# Designing a nanobody against a Kurthia zopfii regulator

A tryptophan set in a helix, with oily side chains and glutamates for neighbours, marks this site on a post-transcriptional regulator from Kurthia zopfii. The binder is a nanobody, with the usual loops CDR1, CDR2 and CDR3.

Target sequence: MVNFESLFREVHSVLQMKTKDFENQGVRNITEETVWQYLLEKKWKDHDEEDLRMYKIVSDIFSLSKDQIVVYQQQGKVIDDAPIIELNADEIAALLEE

Starting nanobody: QVQLVESGGGLVQPGGSLRLSCAASGIIFAYYPTGWYRQAPGKQRELVARSFPFEPPDYADSVKGRFTISRDNDKSTVYLQMNSLKPEDTAVYYCNILKYRNGVEYPDDSWGQGTQVTVSS

Folding the sequences together gives this model.
């Protein structure tokens, strides 16, 4: 049986670390909610809570790459009906300049 | 399938308080953000407050300092504490989970019946 208080406390700590890591890598406007949002939409879209264990959640957070999160942020700026755009290295570099 | 039930509405005098509850079926509720919305007669449904699993809640400017949203994830319930109520707060209040599509947040398609809040002068 899932203890959500304990689960969310530990997950929150991991999200904070990952978000800070992304900030240190130059990802702009990154938040803990952005990381969580990506996982809910792209990794866990059709998950069953019984299958989403602490270890799996933590593993998926740590496995998330800078490129995945940057592309995801760009998608949020584009109207929903637009085709998914795959960014090349030059486009990614331009987004990460600063 | 998530089912949402709003409760706690009623008739109250200006300056009064009410506490709304949003009970959801299904454990998945705890993982998603939740929004409280309201709809006054002849107006569009508007977002009032959002509760997030890991970030502080946020509020519409019109209710900031008067309303407080909170979560009890083990009970799959979100609350909206409404203080210093004004006649302009009169509306049907709805809760919903917030989902994402291509990085854009939106309320789920399935709405509950809502709970009426009436602040009479």
């Amino acid at each position: 049986m899932v203890n959500f208080e304990s689960l969310f406390r530990e997950v929150h700590s991991v999200l904070q670390m990952k978000t800070k890591d992304f900030e240190n890598q130059g990802v702009r406007n990154i938040t803990e909610e952005t990381v969580w949002q990506y996982l809910l939409e792209k990794k866990w879209k059709d998950h069953d809570e019984e299958d989403l264990r602490m270890y799996k959640i933590v593993s998926d957070i740590f496995s998330l790459s800078k490129d995945q999160i940057v592309v995801y942020q760009q998608q949020g700026k584009v109207i929903d009906d637009a085709p998914i755009i795959e960014l090349n290295a030059d486009e990614i570099a331009a987004l990460l300049e600063e | 399938q998530v089912q949402l039930v709003e409760s706690g509405g009623g008739l109250v005098q200006p300056g009064g308080s009410l506490r709304l509850s949003c009970a959801a079926s299904g454990i998945i509720f705890a993982y998603y953000p939740t929004g409280w919305y309201r709809q006054a007669p002849g107006k569009q449904r508007e977002l009032v407050a959002r509760s997030f699993p890991f970030e502080p809640p946020d509020y519409a400017d019109s209710v900031k300092g008067r309303f407080t949203i909170s979560r009890d994830n083990d009970k799959s319930t979100v609350y909206l504490q409404m203080n210093s109520l004004k006649p302009e707060d009169t509306a049907v209040y709805y809760c919903n989970i917030l989902k994402y599509r291509n990085g854009v947040e939106y309320p789920d398609d399935s709405w509950g019946q809502g709970t009426q809040v009436t602040v009479s002068s």

The structures, and the effect of each mutation, come from computation rather than measurement. Numbering runs sequentially along each chain, without an antibody scheme.

That tryptophan is target W36. At the start, binder Y31 and F54 both lie against it, while CDR3 meets target Q37 and E41. Each variant is made from the best design so far and compared with it.

## CDR1 and CDR3

Problem: What does F29N, in the binder's CDR1, do?

Solution: Predicted affinity decreases sharply. F29 has no steady contact with the target, yet the variant cannot be placed with confidence. The ring may support the loop from within, a job for which a small polar asparagine is poorly suited.

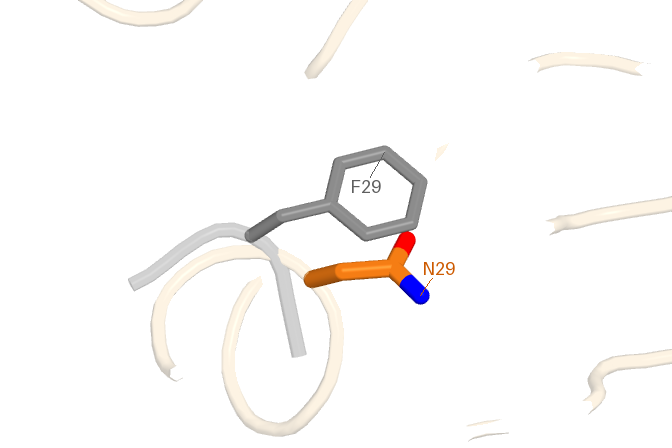
F29N laid onto the earlier pose, with the old side chain gray and the new one orange; target residues, blue in close-ups, are too distant to appear here. Here and below, any dashes link polar atoms that lie close in one sampled model; some don't hold up in repeat predictions, and the text doesn't count them.

Problem: What if the binder takes I27G in CDR1 together with G103S in CDR3?

Solution: Predicted affinity decreases greatly, and no reliable pose emerges. I27 rests on target E49, and glycine removes that side chain. The G103 backbone hydrogen-bonds to target Q37 and E41, perhaps in a shape that serine resists. Either mutation could be responsible.

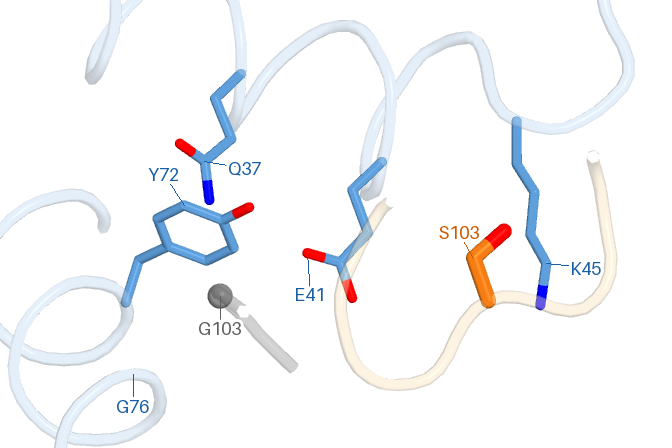
G103S laid onto the earlier pose, near target Q37, E41 and K45.

Problem: How does Y100R fare in the binder's CDR3?

Solution: Predicted affinity increases, and Y100R is carried forward. Tyrosine touches target Q37 and E41; arginine keeps only Q37. Binder P33 gains contact with Q37 and binder F54 a backbone hydrogen bond to target E33, while G103 loses its bond to Q37. A positive charge may suit this acidic neighbourhood, though no salt bridge appears.

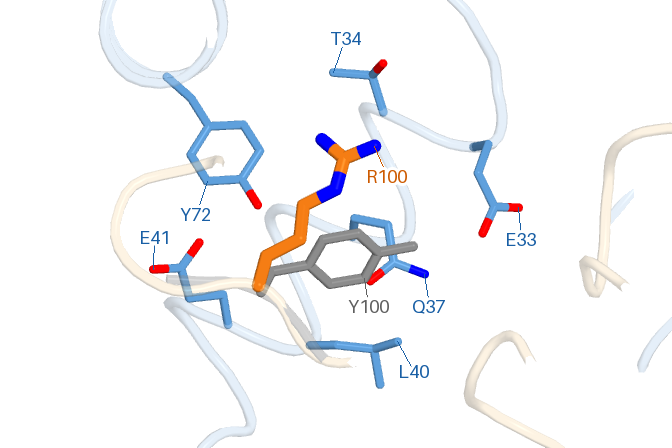
Y100R among target E33, Q37, E41 and Y72.

## The aromatic rings and their neighbours

Problem: Y32F removes a hydroxyl from the binder's CDR1. What follows?

Solution: There is a large decrease in predicted affinity. Either ring sits against target L40. Elsewhere, binder F54 loses target V11 and R100 loses target Q37, while framework D74 gains target E5. The hydroxyl may help seat the loop, but the contacts leave the size of the loss unexplained.

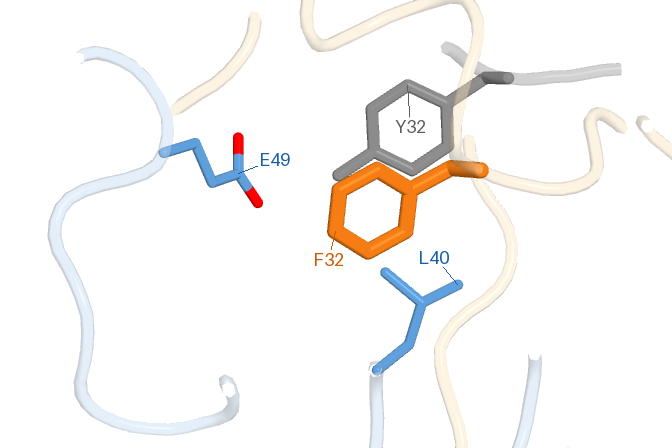
Y32F beside target L40 and E49.

Problem: Can arginine stand in for the binder's other CDR1 tyrosine, as in Y31R?

Solution: Predicted affinity decreases steeply. Y31 nestles among target F8, W36, E49 and L52, with its backbone hydrogen-bonded to W36. With arginine, the binder's placement becomes uncertain. This mostly oily hollow probably prefers a flat ring to a flexible, charged chain.

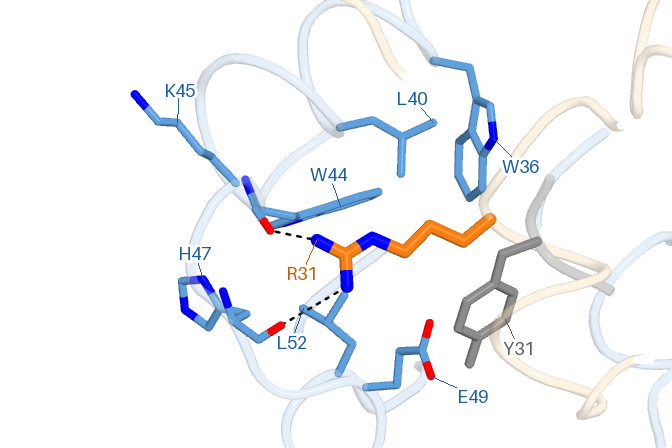
Y31R near target W36, L40, E49 and L52.

Problem: What about F54V in the binder's CDR2?

Solution: The variant shows a large decrease in predicted affinity. F54 spans target F8, V11, H12, L15 and W36, and valine yields no dependable pose. It is still hydrophobic, but probably too short to fill that space.

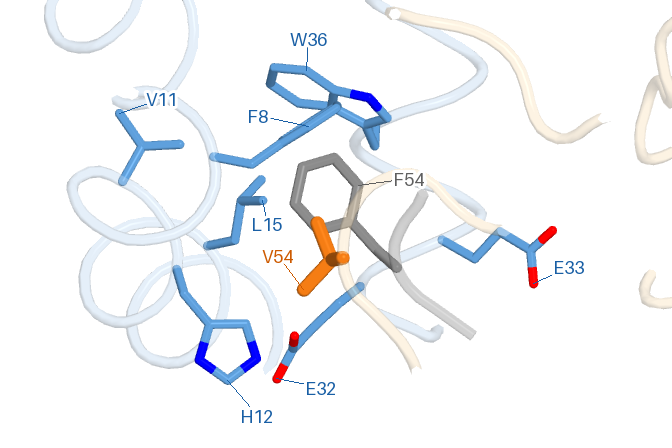
F54V with target F8, V11, H12, L15 and W36.

Problem: Next door in CDR2, what does E55S do?

Solution: It increases predicted affinity and joins the best design so far. Serine gives up glutamate's hydrogen bond to target T31 but stays against target E33. Binder I28 gains a backbone hydrogen bond to target E49, and binder N102 and V104 reach target L96 and I92, respectively. Removing a negative charge beside E33 plausibly relieves repulsion.

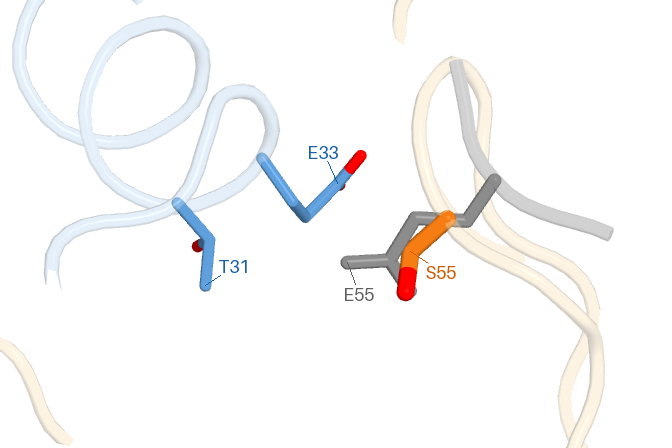
E55S beside target T31 and E33.

Problem: F54Y adds a hydroxyl to that CDR2 ring. How does the binder respond?

Solution: Predicted affinity decreases by a wide margin. The phenylalanine's pocket now includes target E32 as well, and tyrosine finds no trustworthy pose. Its hydroxyl may crowd the pocket or be buried without a partner. Taken with valine, this suggests a close fit.

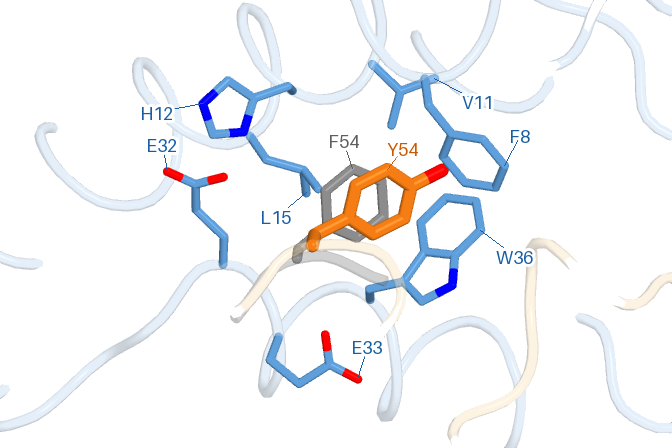
F54Y laid onto the earlier pose, among target V11, H12, L15, E32 and W36.

Problem: What happens with Y31K in the binder's CDR1?

Solution: A large decrease in predicted affinity results. Here Y31 touches target F4, F8, W36, L40, E49 and L52, whereas the lysine variant has no well-defined position. As with arginine, a positive charge near E49 apparently cannot replace the ring's broad surface.

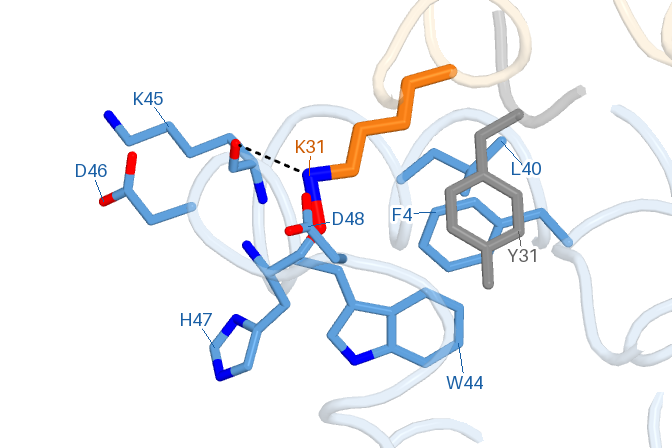
Y31K near target F4, L40, W44 and D48.

## The CDR2 and CDR1 loops facing the tryptophan's helix

Problem: What does P53A do in the binder's CDR2?

Solution: Predicted affinity is about unchanged, and the mutation is not kept. Proline leans on target W36. Alanine instead makes a backbone hydrogen bond to target E33, and it has the backbone NH that proline lacks. CDR3 loses contacts with target I92 and L96, so gains and losses may cancel.

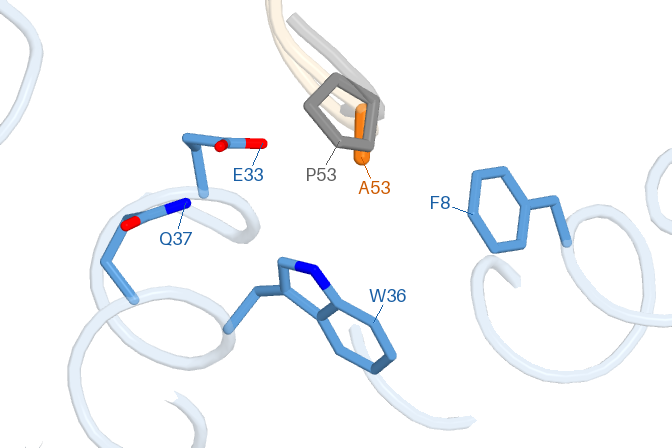
P53A near target F8, E33, W36 and Q37.

Problem: And P53R, at the same binder position?

Solution: Predicted affinity decreases drastically. Proline's contact with target W36 gives way to a complex too uncertain to read. Since alanine is tolerated, arginine's length or charge is a likelier cause than the loss of proline.

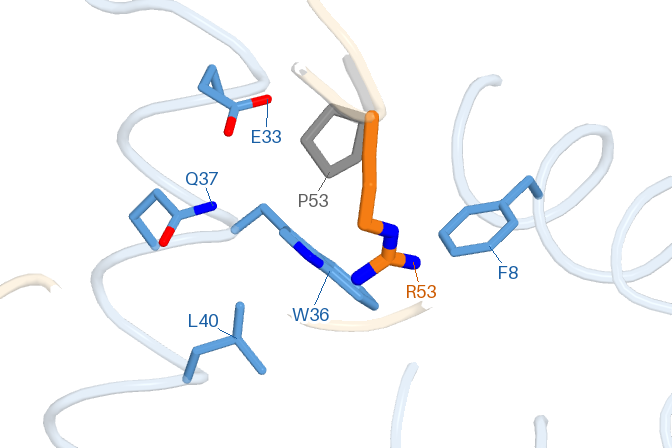
P53R laid onto the earlier pose, near target F8, E33 and W36.

Problem: How does Y32R fare in the binder's CDR1?

Solution: Predicted affinity decreases heavily. Y32 now touches target L40 and E49 and hydrogen-bonds to E49. Arginine forms a salt bridge with E49 but leaves L40, and the pose shifts. Binder I28 and A30 lose target F4, and I28 loses its bond to E49, despite new contacts from binder I27 and D74. A salt bridge apparently cannot make up for the disturbed loop.

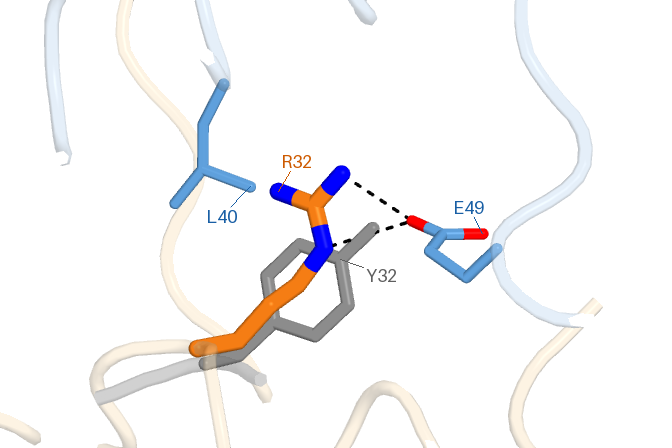
Y32R beside target L40 and E49.

Problem: What if the binder combines Y31R in CDR1 with F54L in CDR2?

Solution: The pair brings a large decrease in predicted affinity. Both rings that lie on target F8 and W36 are gone, and no credible pose remains. Y31R does comparable harm alone, so this says little about leucine.

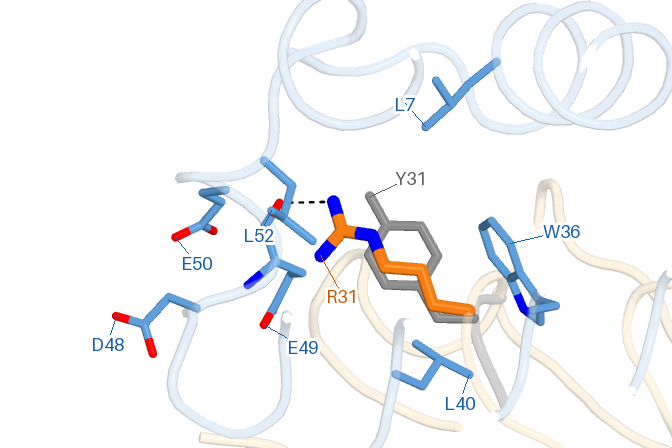
Y31R from the double variant, near target L7, W36, E49 and L52.

Problem: What comes of the adjacent CDR1 mutations Y32P and P33Y?

Solution: Predicted affinity decreases severely. Binder Y32 meets target L40 and E49, and binder P33 meets target Q37; after the swap, the arrangement is unresolved. Moving a proline may reshape the backbone, but the two effects cannot be separated.

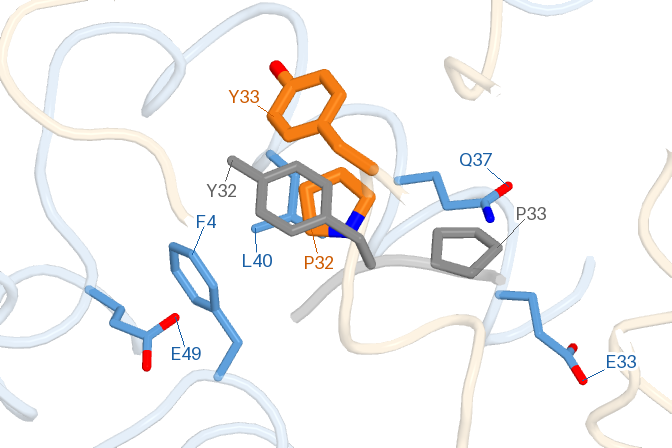
Y32P and P33Y near target Q37, L40 and E49.

Problem: What does P33L do by itself in the binder's CDR1?

Solution: Predicted affinity decreases. Leucine still touches target Q37, but binder R100 loses Q37, N102 loses target L96, and G103 loses its backbone hydrogen bond to target E41. Gains at target F4 and L95 do not compensate. The bulkier side chain may nudge CDR3 out of place.

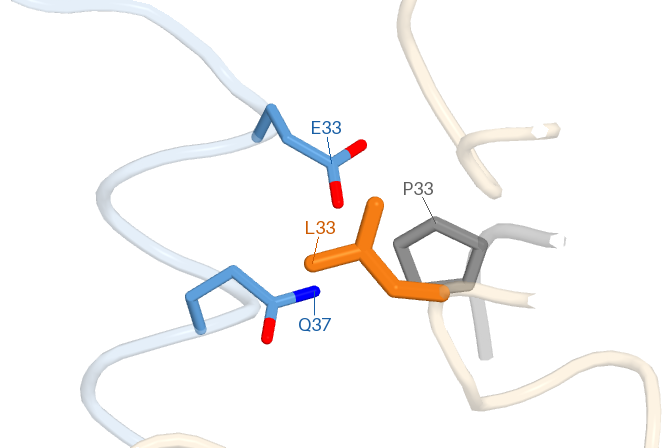
P33L beside target E33 and Q37.

## Across the loops

Problem: What happens with P53I in CDR2 plus V104R in CDR3?

Solution: Predicted affinity increases, and both mutations are carried forward. Binder I53 keeps target W36, adds target F8 and makes a backbone hydrogen bond to target E33. R104 keeps target I79 and trades I92 and L96 for G76, while binder Y106 loses target A89 and I92. Isoleucine plausibly offers both oily packing and a free backbone NH, but neither mutation is tested alone.

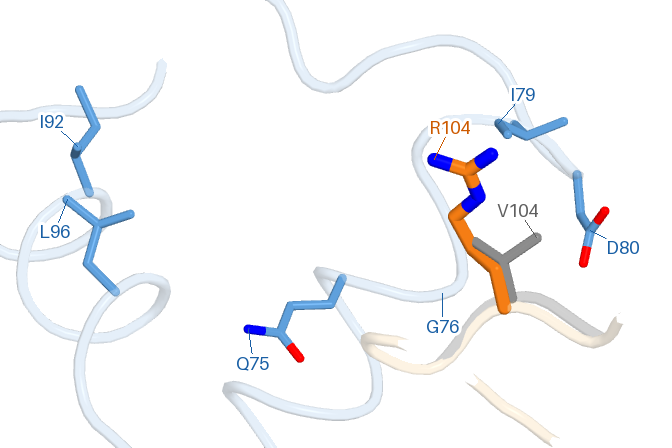
V104R near target G76, I79, I92 and L96.

Problem: What does Y31N do in the binder's CDR1?

Solution: Predicted affinity decreases substantially. Tyrosine touches target F4, F8, W36 and L52; asparagine instead touches target L40 and bonds through its backbone to target Q37. The pose shifts, with binder I28 leaving target F4 and S55 leaving target E33. Even without a charge, a polar side chain seems a poor substitute for the ring.

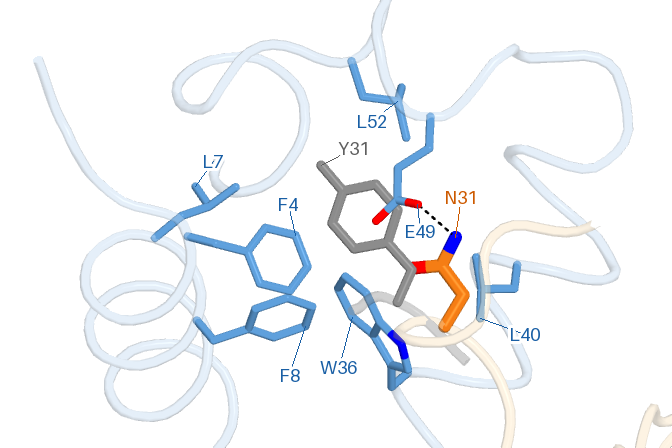
Y31N among target F4, F8, W36, L40 and L52.

## What the target wants

The best design carries Y100R, E55S, P53I and V104R. Its predicted affinity is far above that of the start, and its modelled interface is moderately confident.

Final nanobody: QVQLVESGGGLVQPGGSLRLSCAASGIIFAYYPTGWYRQAPGKQRELVARSFIFSPPDYADSVKGRFTISRDNDKSTVYLQMNSLKPEDTAVYYCNILKRRNGREYPDDSWGQGTQVTVSS

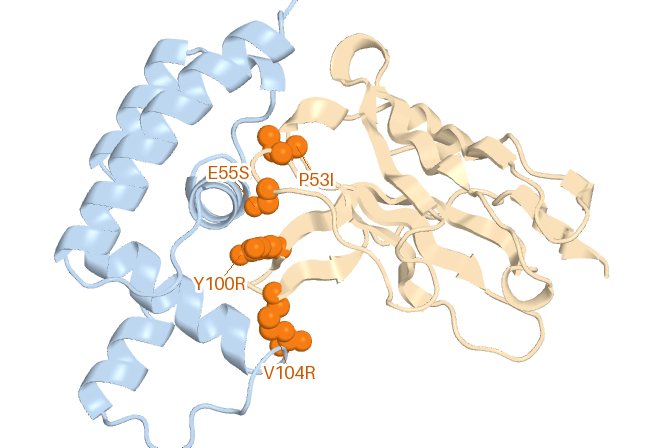
The final complex, with the target pale blue, the binder pale orange and side chains that differ from the start as orange spheres.

The predictions favor two binder rings around target F8 and W36: tyrosine at 31, reaching target F4 and L52, and phenylalanine at 54, reaching target V11, H12 and L15. They also favor keeping binder Y32 against target L40, a compact proline at 33 against target Q37, and F29, probably for the loop's shape.

Around this core, they favor a small neutral residue at binder position 55, beside target E33, and arginine at 100, by target Q37 and Y72. Isoleucine at 53 and arginine at 104 are supported only as a pair. The backbone of binder N102 and G103 holds target E41 and seems worth preserving.

The changes to avoid, by these predictions, are charged or small polar residues at binder position 31, a smaller or hydroxylated side chain at 54, arginine at 53, and trading Y32 for phenylalanine or for a salt bridge.